The target was a TNase-like domain-containing protein from Pseudomonadota, possibly one domain of it: MGPKQKYPRQMLGFFSGLLGILLATTGMSSSAGCPCNYTPAKLIEVIAADTLLLQVANVEETVKVSGIRVPRLESHRVLGEAWCEAEGEKALQALDYARTLLMKASEISIDETERLASGDLLAVVYIDNVSFGQELLYKYLAIETDDTPNWCP

The starting design was a 73-residue minibinder: DELEEALKNLDAFMDMSFEERQEFQEALFELVMSGKWSEEEFKKMFIKAMPKFDRLVRKLRKELKEELEKRKQ

The binder's three helices met several target surfaces. A hydrophobic target helix presented Met11, Phe14, Phe15, Leu18 and Leu19, and a loop ran from Met28 to Tyr38. Another target patch mixed Val130 and Tyr138 with charged residues such as Lys104, Glu135 and Glu144.

All structures and effects on binding were computed rather than measured, with each verdict reflecting how a structure prediction model rated the interface.

## Design 1: Met45Ile

Met45Ile, in helix 3, scored above the starting design and was kept. Methionine had rested against target Met28, Cys34 and Pro35. The shorter, branched isoleucine gave up Pro35, while binder Pro51 picked up target Ser131. The benefit may have come from a subtle repositioning of the helix.

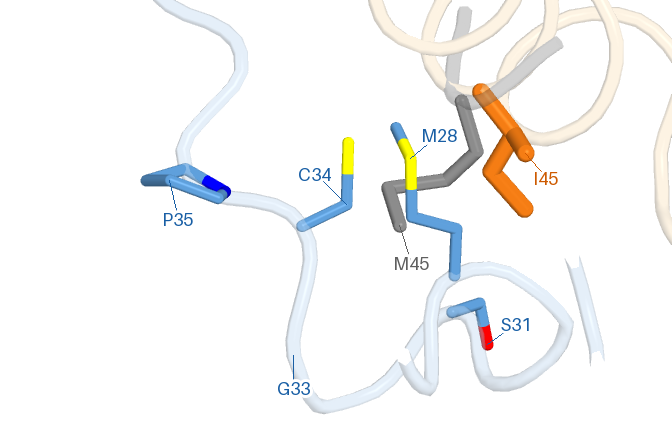
Met45Ile, with the old side chain in gray, the new one in orange, and target residues including Met28, Cys34 and Pro35 in blue. Only one of the repeated predictions is pictured each time, with dashes for its possible hydrogen bonds; the text goes by what most predictions agree on, which may be fewer bonds.

## Design 2: Leu10Met

Leu10Met, in helix 1, was a large predicted loss against the best design so far. Leucine had lain against target Phe14 and Phe15, and with methionine the binder could not be placed reliably. Both side chains are hydrophobic, so leucine's branched shape probably mattered.

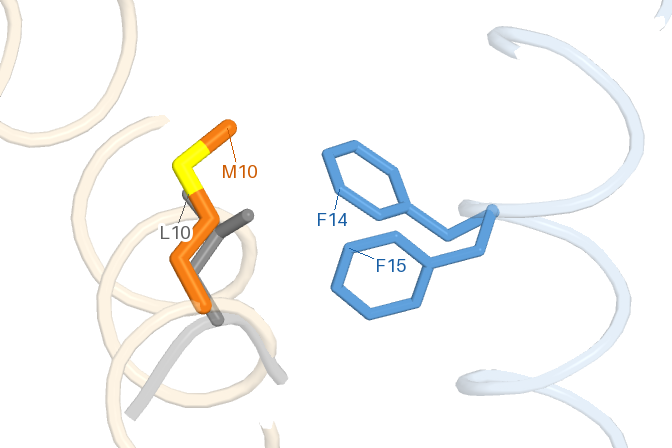
Leu10Met beside target Phe14 and Phe15.

## Design 3: Ala12Ile and Leu28Val

Ala12Ile in helix 1 and Leu28Val in helix 2 together scored below the best design so far. Binder position 12 still touched target Met11, and position 28 still met target Phe15, Ser16 and Leu19. Elsewhere, binder Met16 lost target Met11 and binder Ile45 lost target Cys34. Branching next to the backbone suits helices less well, so either new residue could have disturbed the fit.

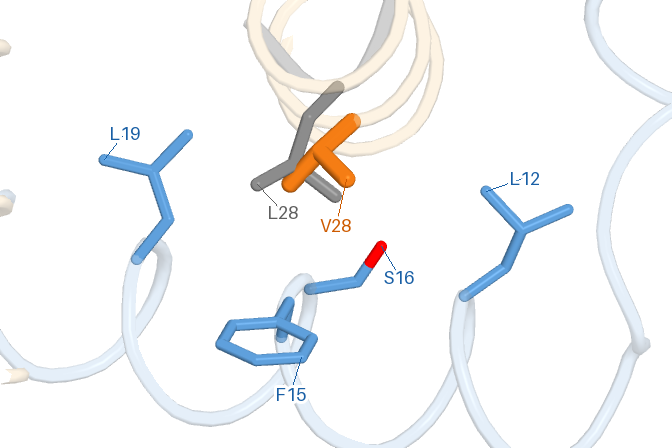
Leu28Val among target Leu12, Phe15, Ser16 and Leu19.

## Design 4: Phe13Tyr and Phe18Met

Pairing Phe13Tyr in helix 1 with Phe18Met in helix 2 was predicted to be harmful. The tyrosine kept target Phe15 but lost Tyr138, and the methionine kept target Ile127, Val130 and Glu135 but lost Leu101. A backbone hydrogen bond between binder Met16 and target Lys139 also disappeared. Thinner packing was a plausible cause, though neither mutation was tested alone.

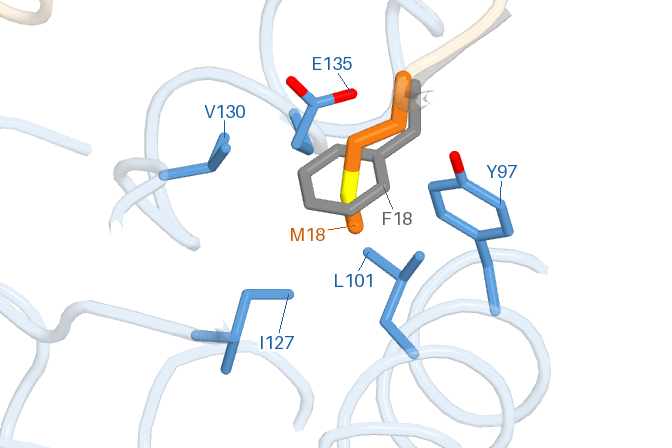
Phe18Met near target Leu101, Ile127, Val130 and Glu135.

## Design 5: Glu19Asn

Glu19Asn, in helix 2, was inferior by the score. Glutamate had formed a salt bridge with target Lys104, whereas the shorter, neutral asparagine found no lasting partner. This suggested that the charge pair was useful, although some packing elsewhere was lost too.

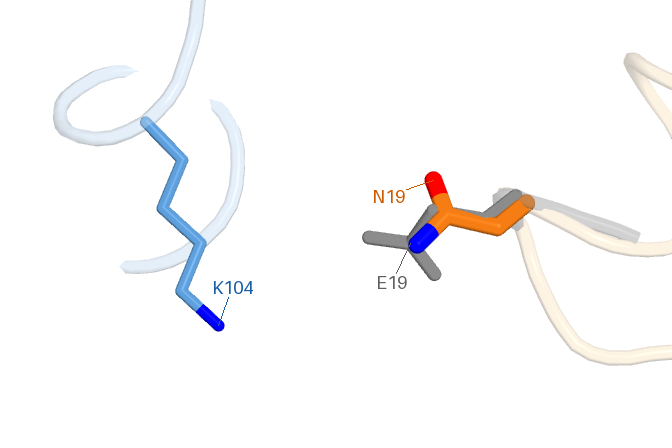
Glu19Asn beside target Lys104.

## Design 6: Arg21Lys and Lys43Ile

With Arg21Lys in helix 2 and Lys43Ile in helix 3, the binder scored far below the best design so far. Binder Arg21 had formed a salt bridge with target Glu135 and leaned on Tyr138, while binder Lys43 only grazed target Asn129. The new complex was too uncertain to inspect. Lysine keeps arginine's charge but lacks its flat guanidinium group, which may have mattered, but the two effects could not be separated.

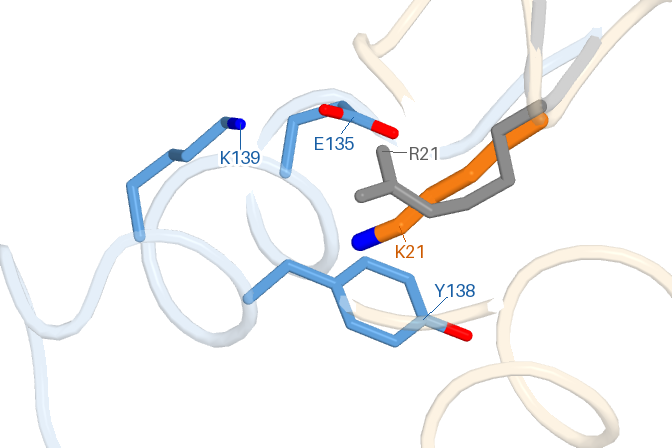
Arg21Lys overlaid on the earlier design's pose, with target Glu135, Tyr138 and Lys139.

## Design 7: Asn9Met and Phe24Met

Asn9Met in helix 1 and Phe24Met in helix 2 brought a predicted gain and joined Ile45 in the best design so far. Where asparagine had touched only target Phe14, binder Met9 also reached target Gln10, Met11 and Phe15. Binder Met24 retained target Tyr7, Met11 and Phe15, leaving target Leu12 to binder Leu28. Broader nonpolar coverage of the target helix may explain the pair's advantage.

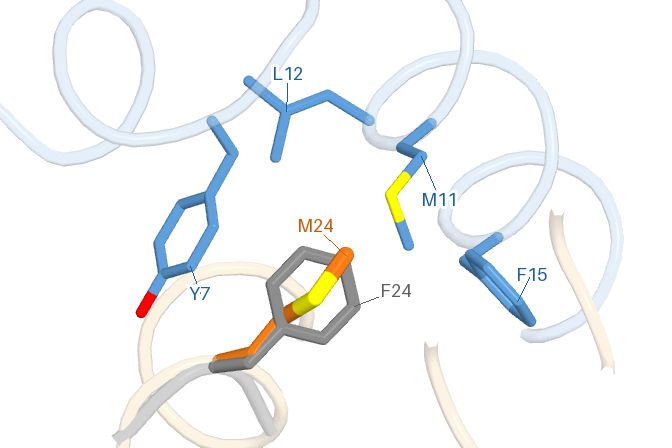
Phe24Met among target Tyr7, Met11, Leu12 and Phe15.

## Design 8: Val32His and Arg55Lys

Val32His in helix 2, combined with Arg55Lys in helix 3, was a predicted loss. Histidine kept valine's contacts with target Ser16 and Leu19, hydrogen-bonded to that serine and reached target Leu23. Binder position 55 stayed at the fringe. However, binder Phe29 lost target Leu19 and binder Phe53 lost target Leu22, so the new polar contacts may not have repaid the displaced packing.

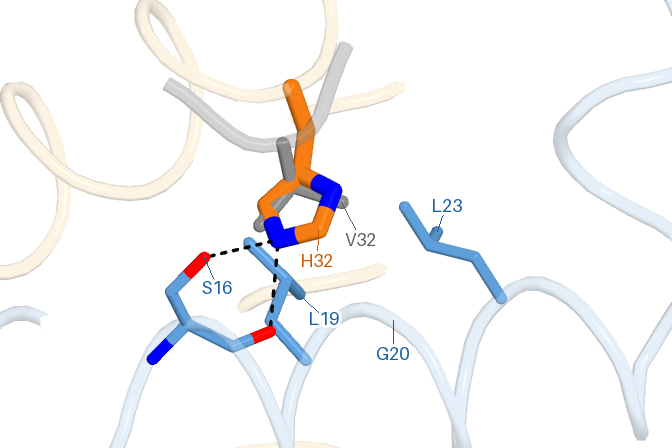
Val32His near target Ser16, Leu19, Gly20 and Leu23.

## Design 9: Val32Gln

Val32Gln alone was predicted to be very harmful. Valine had sat against target Ser16 and Leu19, but glutamine yielded no dependable arrangement of the chains. Together with the histidine result, this suggested a preference for a compact, nonpolar side chain here.

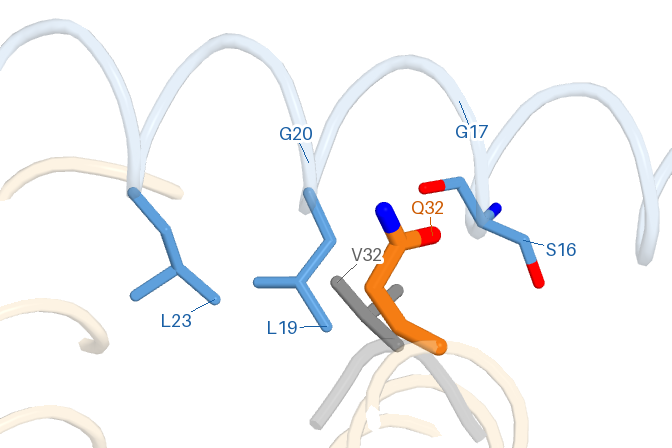
Val32Gln beside target Ser16, Leu19 and Leu23.

## Design 10: Leu10His

Leu10His, in helix 1, scored far below the best design so far. As with methionine, the binder's placement became uncertain. A polar ring was presumably a poor substitute for leucine's close hydrophobic fit against target Phe14 and Phe15.

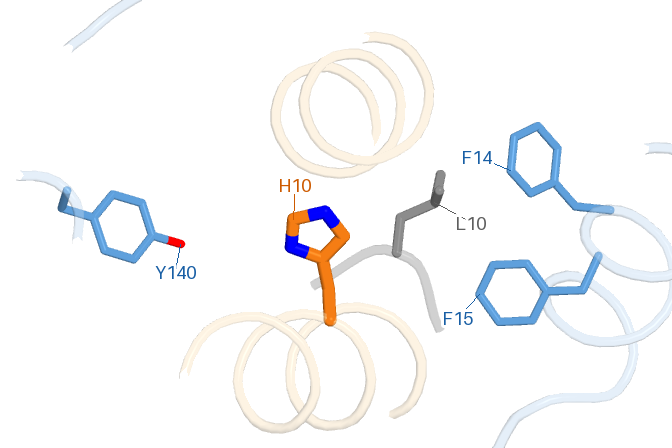
Leu10His near target Phe14, Phe15 and Tyr140.

## Design 11: Leu28Lys

Leu28Lys, in helix 2, produced a large predicted loss. Leucine had nestled among target Leu12, Phe15 and Ser16, and the variant gave no trustworthy complex. Burying a charge on this mostly nonpolar surface would likely be costly, since lysine must shed water with no acidic partner to compensate.

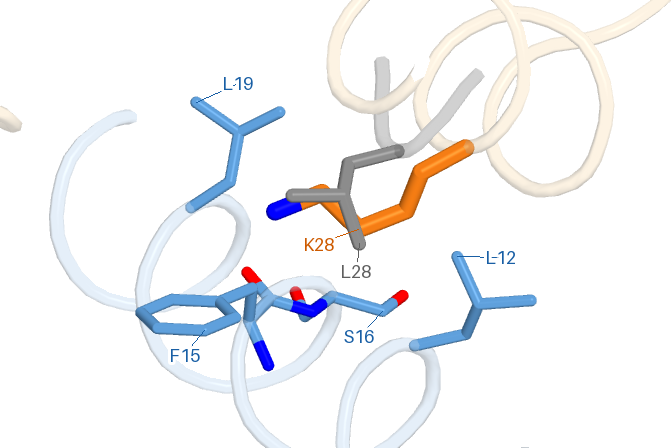
Leu28Lys among target Leu12, Phe15, Ser16 and Leu19.

## Design 12: Leu31Lys and Phe53Arg

The design carrying Leu31Lys in helix 2 and Phe53Arg in helix 3 was far inferior by the score. Binder Leu31 had only brushed target Ser16, but binder Phe53 had covered target Phe15, Leu18, Leu19 and Leu22. A charge in that hydrophobic cluster was the likelier problem, though the mutations came together and their new contacts could not be read.

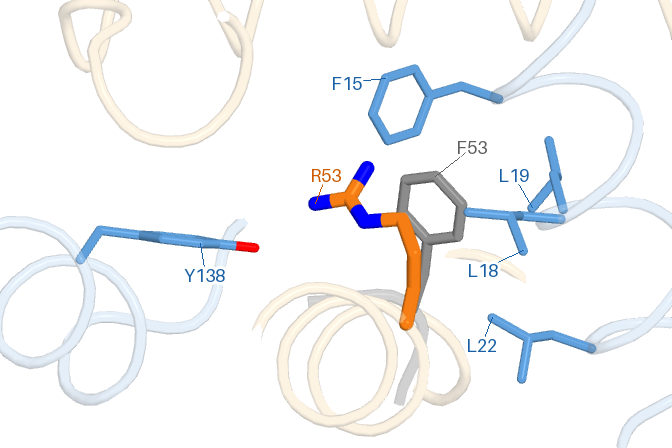
Phe53Arg near target Phe15, Leu18, Leu19 and Leu22.

## Design 13: Arg58Tyr

Arg58Tyr, in helix 3, scored below the best design so far. Arginine had made a hydrogen bond to target Gln134 and a salt bridge with Glu144 while resting on Leu137 and Tyr138. Tyrosine touched the same residues but made neither polar interaction, suggesting that filling the space was not enough.

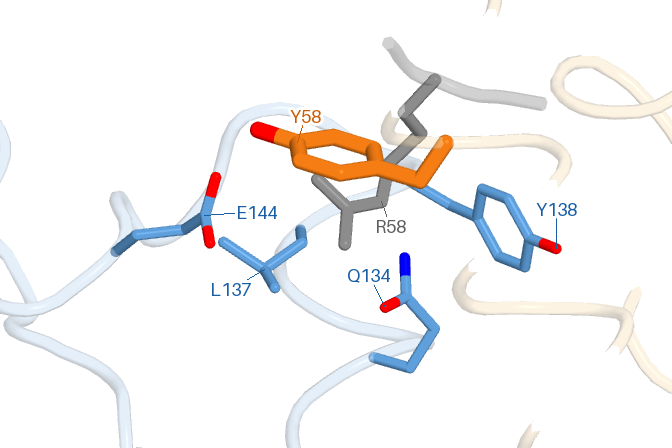
Arg58Tyr among target Gln134, Leu137, Tyr138 and Glu144.

## Design 14: Arg21Ala and Asp54Lys

Arg21Ala in helix 2 plus Asp54Lys in helix 3 was predicted to be strongly harmful. Binder Asp54 had touched target Gln134 and hydrogen-bonded to Tyr138, and binder Arg21 had paired with target Glu135. No reliable structure emerged. Removing one charge or reversing the other could have disrupted this polar network.

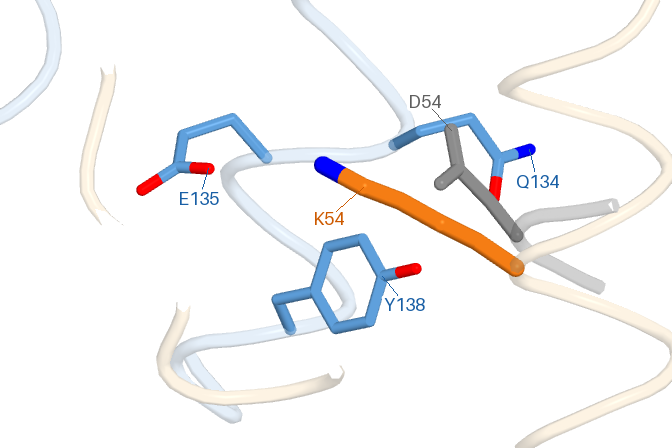
Asp54Lys superimposed on the earlier design's pose, with target Gln134, Glu135 and Tyr138.

## Design 15: Leu28Tyr and Leu56Phe

Leu28Tyr in helix 2 and Leu56Phe in helix 3 scored far below the best design so far. The first leucine had fitted against target Leu12, Phe15 and Ser16, while the second only skimmed target Leu18 and Leu22. The larger rings may have crowded the target helix, but the model was too uncertain to show it.

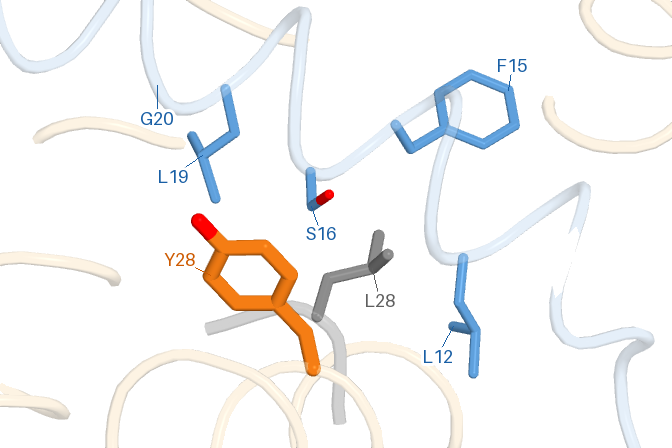
Leu28Tyr near target Leu12, Phe15, Ser16 and Leu19.

## Design 16: Gln25Leu and Lys43Gly

Gln25Leu in helix 2 with Lys43Gly in helix 3 gave a large predicted loss and left the binding arrangement unresolved. Binder Gln25 had made only glancing contact with target Val130 and Tyr138, as had binder Lys43 with target Asn129, so the contacts did not explain the result. Glycine may have loosened helix 3.

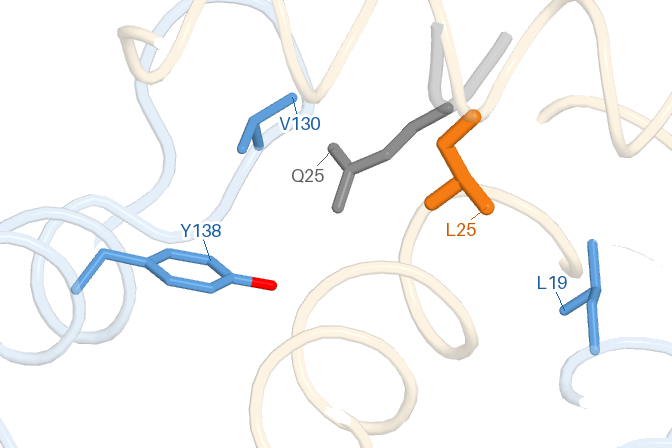
Gln25Leu placed on the earlier design's pose, with target Leu19, Val130 and Tyr138.

## Design 17: Lys44Ala and Ile45Arg

Lys44Ala and Ile45Arg, neighbors in helix 3, were together predicted to be helpful and were kept. Lysine had touched target Cys36, and alanine added Pro35 and Tyr38. Isoleucine had by then only faint contact with the target loop, whereas arginine lay against target Pro35 and hydrogen-bonded to the backbone of Met28, Ser31 and Gly33 and to the Ser31 side chain. A small residue beside a long hydrogen-bond donor seemed to suit this loop, whose backbone could accept such bonds.

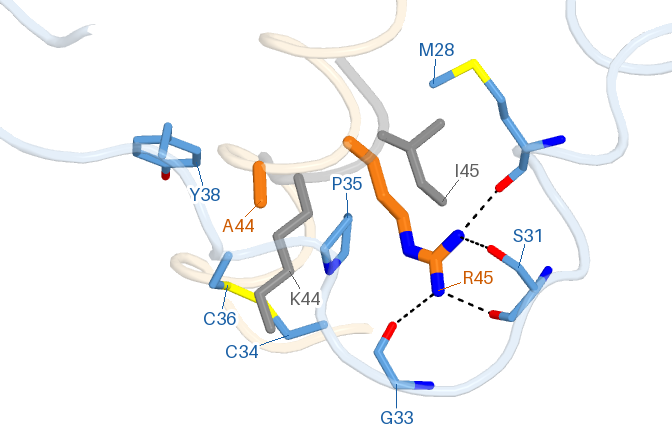
Lys44Ala and Ile45Arg with target Met28, Ser31, Gly33, Pro35, Cys36 and Tyr38.

## What the target wants

Design 17 was the overall best and scored far above the start, carrying Asn9Met, Phe24Met, Lys44Ala and Met45Arg: DELEEALKMLDAFMDMSFEERQEMQEALFELVMSGKWSEEEFKARFIKAMPKFDRLVRKLRKELKEELEKRKQ

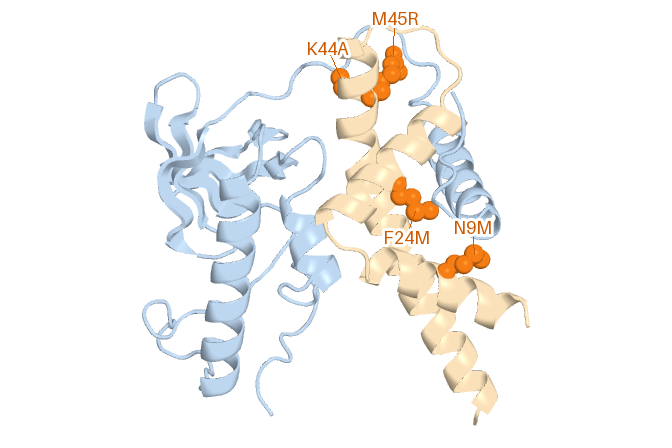
The final complex, with the target in pale blue, the binder in pale orange and side chains that differ from the start as orange spheres.

Against the target's hydrophobic helix, the predictions favored well-fitted nonpolar side chains: binder Leu10, Leu28 and Val32, the Met9 and Met24 pair, and probably Phe53. Shape appeared to count too, since even methionine could not replace binder Leu10.

On the mixed patch, they favored complementary charges, with binder Glu19 facing target Lys104 and binder Arg58 facing target Glu144. Paired mutations gave less direct support for keeping binder Phe13, Phe18, Arg21 and Asp54. At the target loop, binder Ala44 with Arg45 was the preferred combination.

The predictions argued against polar or charged replacements in the hydrophobic contacts, and against trading salt bridges for neutral side chains. Added hydrogen bonds accompanied a predicted gain at the target loop, but a predicted loss on the hydrophobic helix, where existing packing was displaced.